The target is cytochrome B561 from Pseudomonadota.

Target sequence: MLNSTAQIETSNPSRLIRRLCKHWSHKFEVSFDDQQGRIAFGEAQCLLTAGTGSLTAQVQTEDEAQLTRMETVVADHLQRMSADETFNFVWQR

Starting nanobody sequence, numbered sequentially along the chain: EVQLVESGGRLVRTGGSLRLSCAASGYTSDFGSFGWFRQAPGKEREVVAAIEFIIESTWYADSVKGRFTISRDNAKNTVYLQMNSLKPEDTAVYYCARVRMRFGGGIVLTPGAYWGQGTQVTVSS

The two are predicted to dock like this:
Amino acid sequence: MLNSTAQIETSNPSRLIRRLCKHWSHKFEVSFDDQQGRIAFGEAQCLLTAGTGSLTAQVQTEDEAQLTRMETVVADHLQRMSADETFNFVWQR
Amino acid sequence: EVQLVESGGRLVRTGGSLRLSCAASGYTSDFGSFGWFRQAPGKEREVVAAIEFIIESTWYADSVKGRFTISRDNAKNTVYLQMNSLKPEDTAVYYCARVRMRFGGGIVLTPGAYWGQGTQVTVSS
Repeated sequence: MLNSTAQIETSNPSRLIRRLCKHWSHKFEVSFDDQQGRIAFGEAQCLLTAGTGSLTAQVQTEDEAQLTRMETVVADHLQRMSADETFNFVWQR
Repeated sequence: EVQLVESGGRLVRTGGSLRLSCAASGYTSDFGSFGWFRQAPGKEREVVAAIEFIIESTWYADSVKGRFTISRDNAKNTVYLQMNSLKPEDTAVYYCARVRMRFGGGIVLTPGAYWGQGTQVTVSS
């Protein structure tokens, strides 16, 4: 299982979790509350964790090509869930 | 509402190959997971393969691993099932449907998904 993690600054991490999980809930199995979110992409997954003024996103996959794709997809979708914040994703593997 | 039409089923000999198609109308390529199911006479419908469109993750039932390959063509809104090394026990009506992938790797039908008429695959000895 390969992992990649990024943390972004945001004024409302819980809203990002809710909006992303709701956006994907009709396509994927999701589970979320104000502090954590999980989205299943088969054997791959995305985990979201709210911190103080921050959101941590972790992607887990079986395959390096899928990991790179997940990093891009998650970053792009999180950016679209915010109307007035610009995020800088630095993924750490 | 997404309408799904299966095609490509026919009679083939044991060891042969066949490609099935599942054409979707009204579907956007950025959303969805699709699965191929089959139902042999007197048996329950079973999932044989699934594909997730965002990261192209795939899943296969043990009985078809290494023999069947699921794929997609985003430009045509079409999902394919390439079936190689066919066996008489692969004889069934094959259906495609919208699915969700669950935690732990399970595949379930999306709520509200419809079954089409399916396409018959018959593998002779």

All structures and binding effects described here are computed predictions, and none has been measured.

The first mutant changes M to Y at position 101, in the binder's CDR3. The starting design cannot be placed reliably on the target, so the methionine's contacts are unknown. The edit is predicted to be advantageous. Y101 rests against target loop residues G42 and E43, where a flat ring probably suits the backbone that glycine leaves exposed. This mutant becomes the template, the design on which further edits are made.

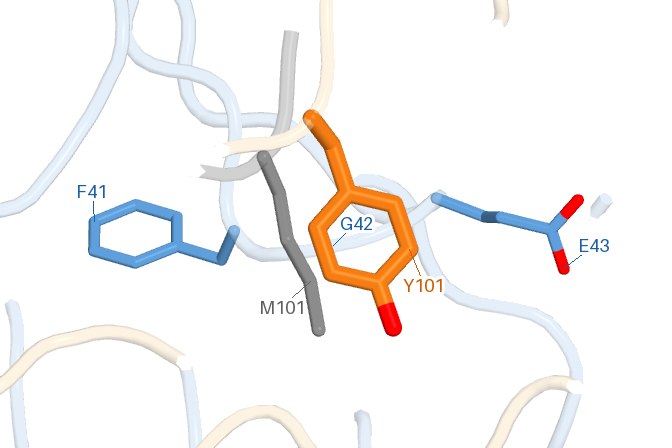
M to Y at position 101, with the old side chain gray, the new one orange and target F41, G42 and E43 blue. These views use one predicted model apiece and draw its polar contacts as dashes; the text goes by what most predictions agree on, which may be fewer bonds.

In CDR1, G to D at position 32 replaces a glycine that grazes target K27 and F28. The change is predicted to be damaging, and the template stays. With no dependable pose the cause is unclear, but an acid near a lysine is evidently not enough in this setting.

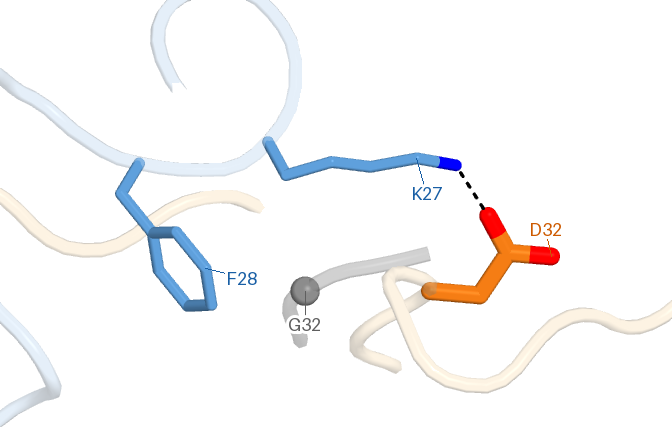
G to D at position 32, beside target K27 and F28.

G to E at position 32 puts a longer acid in place of the same glycine, next to target K27 and F28. This is predicted to be severely damaging. No clear binding arrangement emerges; the surrounding binder residues, as they stand, may accommodate a side chain here poorly.

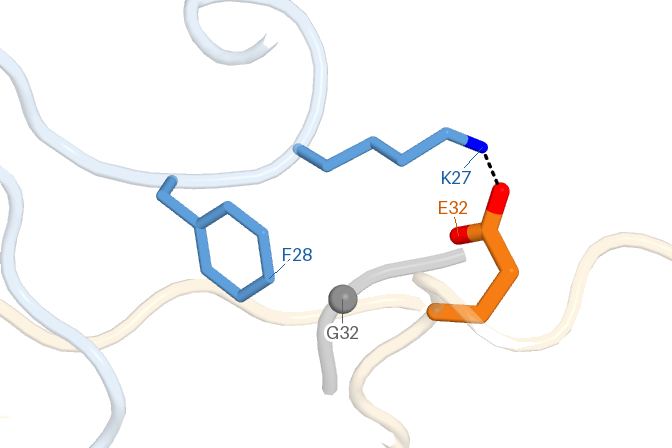
G to E at position 32, beside target K27 and F28.

The next mutant combines G to A at position 32, I to V at position 55, R to H at position 102 and F to V at position 103. In the template, G32 skims target K27 and F28, while I55 in CDR2 lies against target Q66 and M70 and hydrogen-bonds through its backbone to R69. In CDR3, R102 touches target E29, and F103 covers target E29, V30, S31, R38 and A40, with a backbone hydrogen bond to E29. Together the edits are predicted to be highly damaging. The pose becomes uncertain. Smaller side chains at 55 and 103 could cost packing, but no single edit can be blamed.

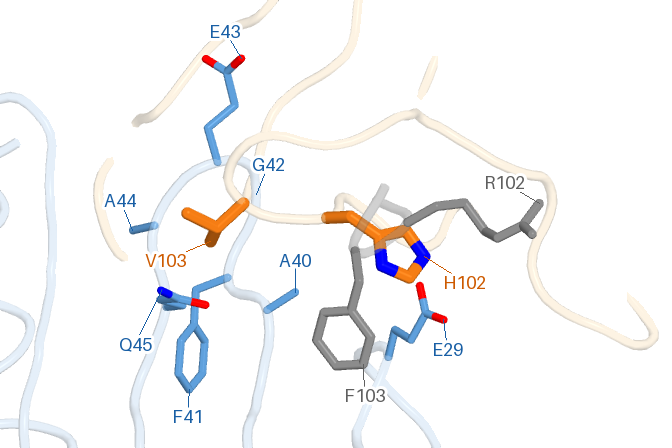
F to V at position 103 and R to H at position 102, laid onto the template's pose near target E29 and A40 through Q45.

W to G at position 59 removes a large CDR2 ring that only brushes target E43. The removal is predicted to be damaging, and leaves no reliable pose. So light a contact hardly explains the result; the tryptophan may instead support the nanobody's own structure.

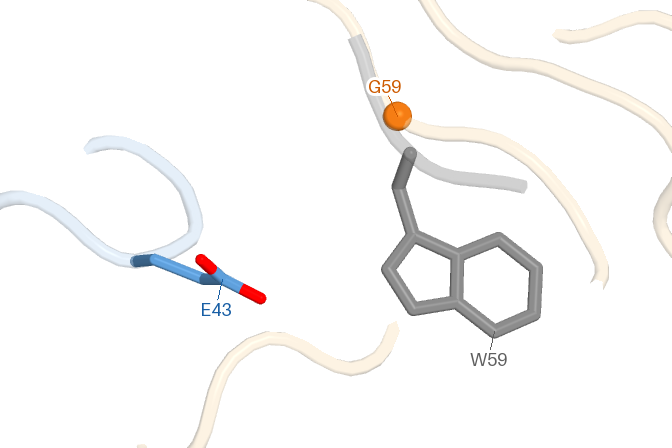
W to G at position 59, with target E43.

With G to Y at position 32, an aromatic ring replaces the glycine bordering target K27 and F28. The mutant is predicted to be damaging. It cannot be positioned with confidence, so crowding by the ring is only a possible explanation.

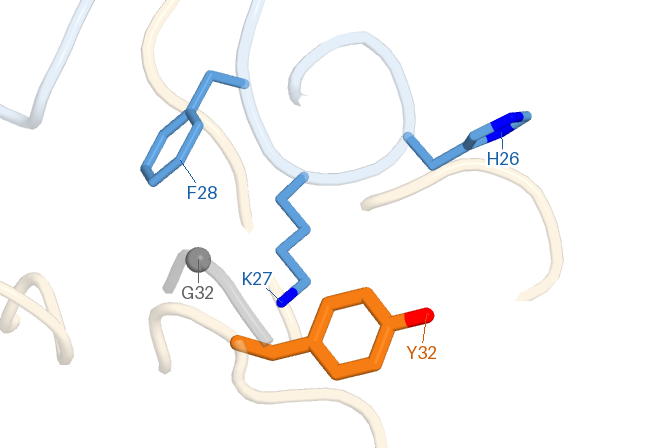
G to Y at position 32, near target H26, K27 and F28.

Another mutant joins G to Y at position 32 with E to M at position 52, R to H at position 98 and Y to M at position 101. G32 lightly touches target K27 and F28, and R98 grazes target H26. E52 in CDR2 sits against target F28, F41 and G42, and Y101 against target G42 and E43. The combination is predicted to be damaging, with no trustworthy pose. It repeats an unfavorable edit and undoes a favorable one, so it says little about positions 52 and 98.

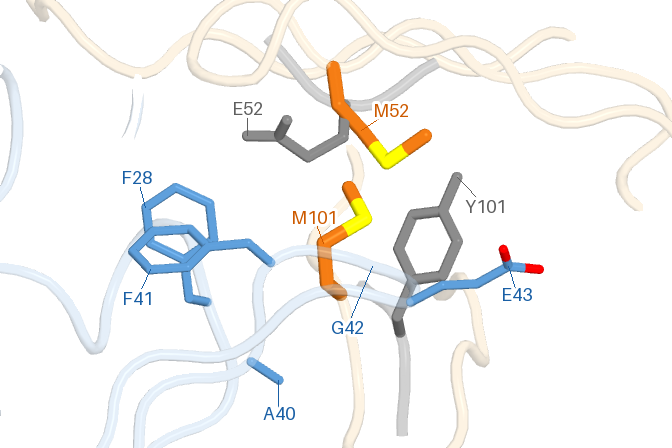
Y to M at position 101 and E to M at position 52, with target F28 and A40 through E43.

R to Y at position 98 alters the start of CDR3, where the arginine just reaches target H26. The effect is predicted to be strongly damaging. The binder no longer settles into a clear pose, which losing that marginal contact does not explain. A rigid ring may fit badly at the loop's base.

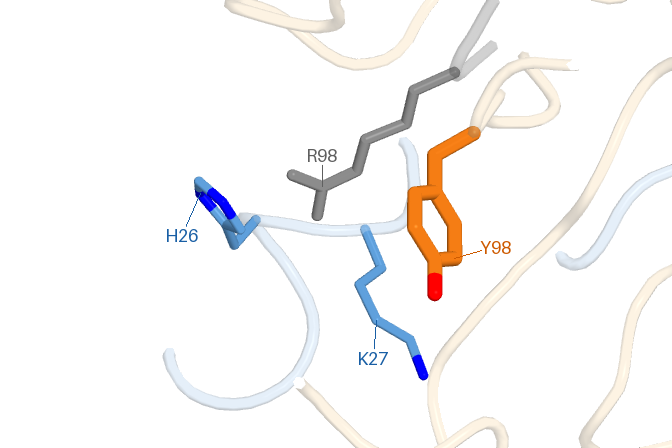
R to Y at position 98, near target H26 and K27.

F to E at position 103 puts an acid in place of the ring spanning target E29, V30, S31, R38 and A40. This edit is predicted to be severely damaging. New contacts cannot be assigned, but glutamate probably gives up broad packing while bringing a negative charge close to target E29.

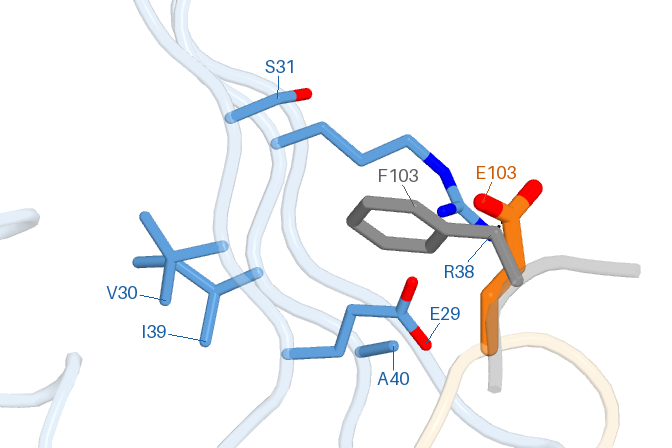
F to E at position 103, with target E29 through S31 and R38 through A40.

Also in CDR3, V to E at position 99 replaces a valine in faint contact with target K27. It is predicted to be highly damaging, and no convincing complex results. The valine's value may lie within the nanobody, in nonpolar packing that a charge would disturb.

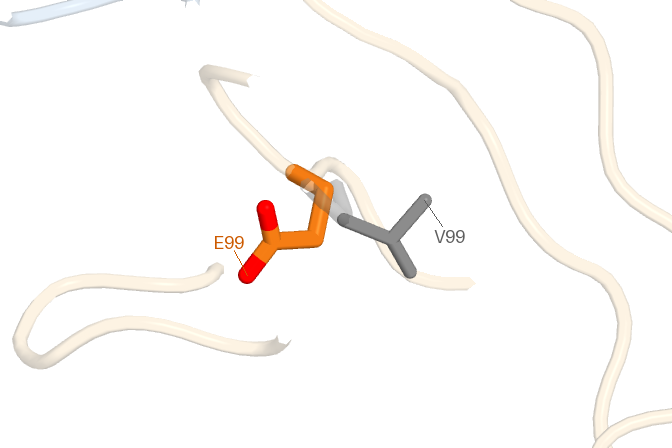
V to E at position 99, laid onto the template's pose, with no target residue close enough to draw.

R to A at position 98 trims the arginine that grazes target H26 down to a methyl group. The edit is predicted to be tolerated, with essentially no change, and the template keeps R98. A98 has no persistent contact with the target. The arginine thus seems dispensable, suggesting that the trouble with tyrosine comes from the ring it adds.

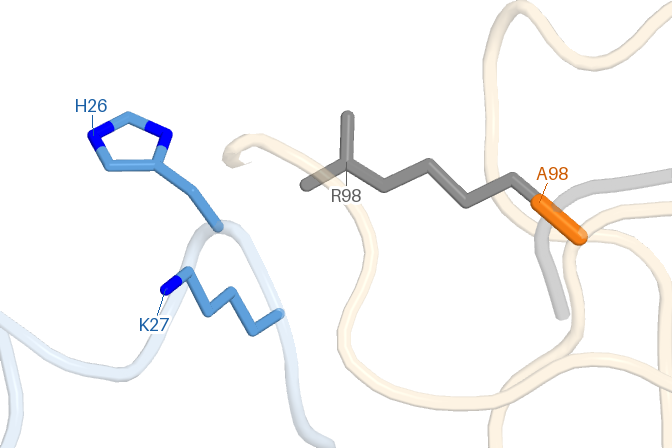
R to A at position 98, near target H26 and K27.

A mutant spanning CDR1 and CDR2 carries G to D at position 32, S to N at position 33, E to N at position 52 and F to G at position 53. Beforehand, G32 skims target K27 and F28, E52 lies against target F28, F41 and G42, and neither S33 nor F53 touches the target consistently. The set is predicted to be strongly advantageous and becomes the template.

D32 now forms a salt bridge with target K27, while N33 hydrogen-bonds to that lysine's backbone and leans on target F28. N52 hydrogen-bonds to the backbone of target F41, and the backbone of G53 to target R69. Elsewhere, binder F31 gains target H77 and binder I55 gains target E43 and A44, although binder I54 loses target V73. Since D32 alone is unfavorable, its effect apparently depends on the accompanying edits. Glycine at 53 may let the loops settle where short polar side chains can pair, but the credit belongs to the group.

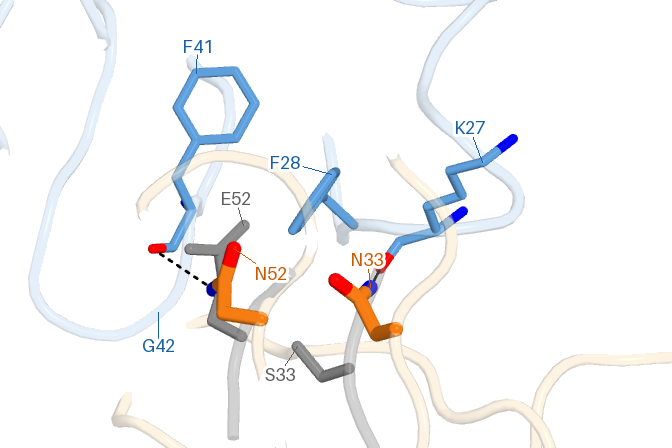
E to N at position 52 and S to N at position 33, with target K27, F28, F41 and G42.

On this template, R to Y at position 102 replaces an arginine that both lies against target E29 and forms a salt bridge with it. The swap is predicted to be severely damaging. Y102 still touches E29 but cannot pair with its charge. Binder R100 also loses its packing against target E29, and binder F103 slips off target V30 and S31, so the salt bridge probably helps seat this stretch of CDR3.

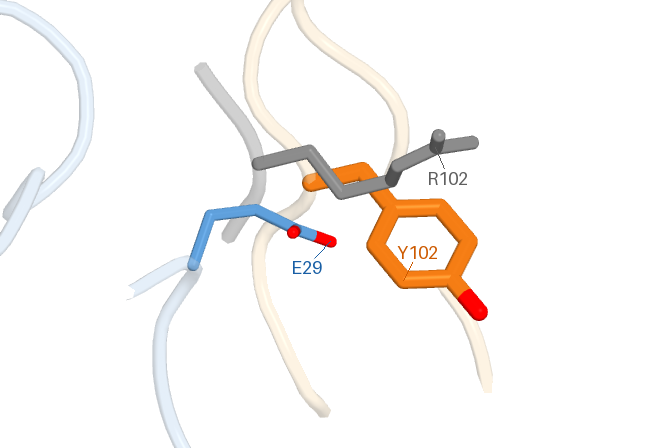
R to Y at position 102, with target E29.

F to I at position 103 substitutes a branched aliphatic side chain for the ring covering target E29, V30, S31, R38 and A40. It is predicted to be damaging. I103 keeps the backbone hydrogen bond and packing with target E29 but loses the other residues, all on strands, and binder R102 loses its packing against E29. Hydrophobicity alone seems insufficient without the ring's breadth.

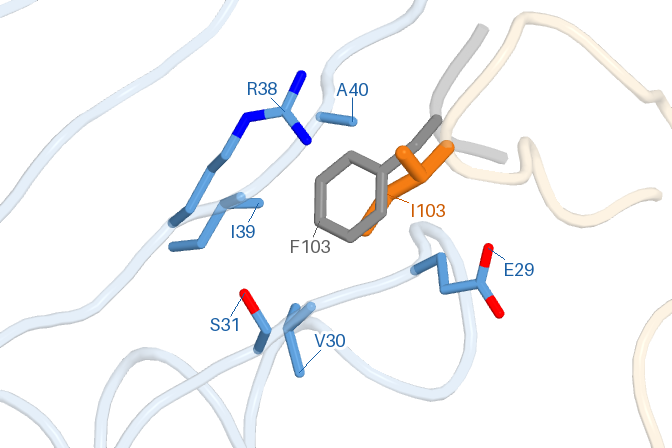
F to I at position 103, with target E29 through S31 and R38 through A40.

In CDR1, S to D at position 29 changes a binder serine that has no lasting target contact. This is predicted to be tolerated, with no clear gain or loss, and is not carried forward. Binder D29 does form a salt bridge with target K27. It may add little because binder D32 already pairs with that lysine in the template.

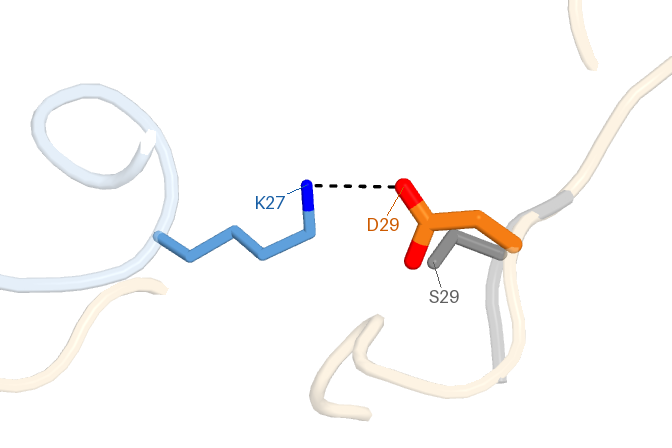
S to D at position 29, with target K27.

The next edits come together: F to Y at position 31, D to F at position 32, E to G at position 56 and R to N at position 102. Binder F31 rests on target V73 and H77, while D32, E56 and R102 form salt bridges with target K27, R69 and E29, respectively. The mutant is predicted to be damaging. Those bridges vanish: F32 and N102 merely touch their partners, and G56 has no stable contact. Y31 keeps only H77. Binder I54 gains target M70 and V73, while binder I55 loses target F41. Lost charge pairing is a plausible cause, though the edits' effects cannot be separated.

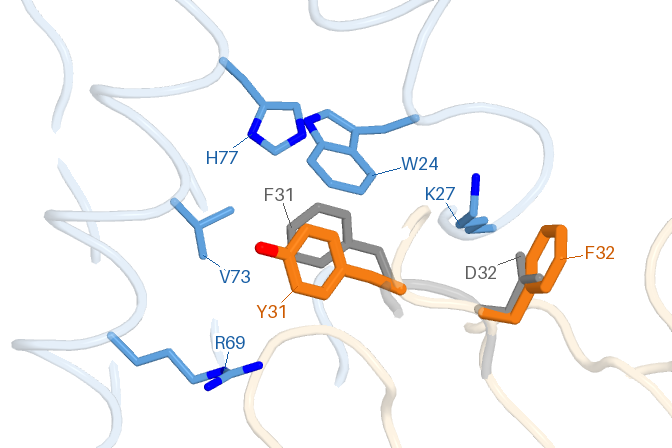
F to Y at position 31 and D to F at position 32, with target W24, K27, R69, V73 and H77.

I to V at position 54 shortens a CDR2 residue that nestles against target W24, F28 and F41 and hydrogen-bonds through its backbone to target R69. The edit is predicted to be advantageous and joins the template. V54 keeps these contacts, and binder F31 now reaches target W24. The smaller side chain may let both loops fit more closely around this aromatic cluster.

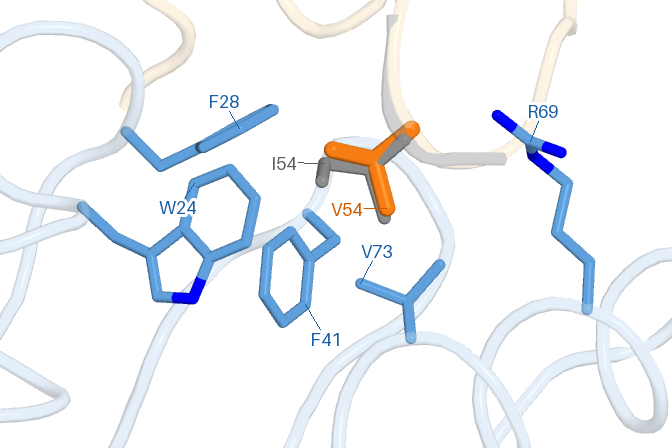
I to V at position 54, with target W24, F28, F41, R69 and V73.

This template is the best design overall, carrying D32, N33, N52, G53, V54 and Y101. Relative to the start, these edits are predicted to be strongly advantageous, and the interface is modelled with confidence.

Final sequence: EVQLVESGGRLVRTGGSLRLSCAASGYTSDFDNFGWFRQAPGKEREVVAAINGVIESTWYADSVKGRFTISRDNAKNTVYLQMNSLKPEDTAVYYCARVRYRFGGGIVLTPGAYWGQGTQVTVSS

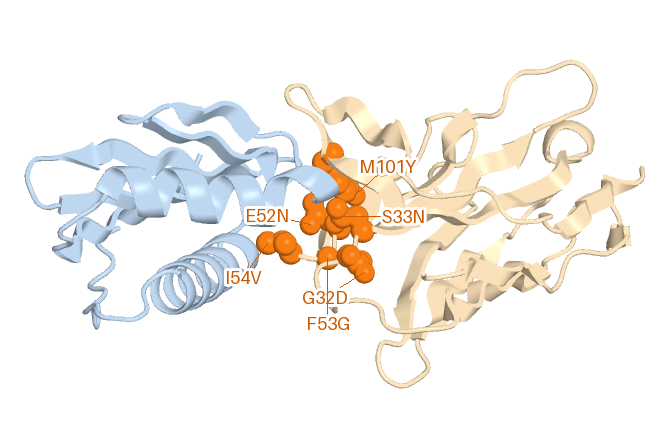
The whole final complex, with the target pale blue, the binder pale orange and side chains that differ from the start as orange spheres.

For this target, the predictions favor a binder with closely fitted nonpolar side chains: valine at 54 against target W24, F28 and F41, phenylalanine at 31 against target W24, K27, V73 and H77, and isoleucine at 55 between the target's F41 loop and M70 helix. In CDR3 they favor aromatic rings, with tyrosine at 101 over target F28 and G42 and phenylalanine at 103 across the target's strands. Backbone hydrogen bonds tie these residues to the target's K27 to E29 segment, which binder R100 also lines.

Around this packing, the favored design pairs charges, with binder D32, E56 and R102 facing target K27, R69 and E29. The aspartate is favored only as part of a set, alongside glycine at 53 and asparagines at 33 and 52 that hydrogen-bond to the target's backbone.

The predictions argue against replacing the ring at 103 with an acid or a smaller aliphatic residue, removing the positive charge at 102, or counting on another acid near target K27 for a gain. They also disfavor glycine at 59, tyrosine at 98 and glutamate at 99, positions that can matter even with little target contact.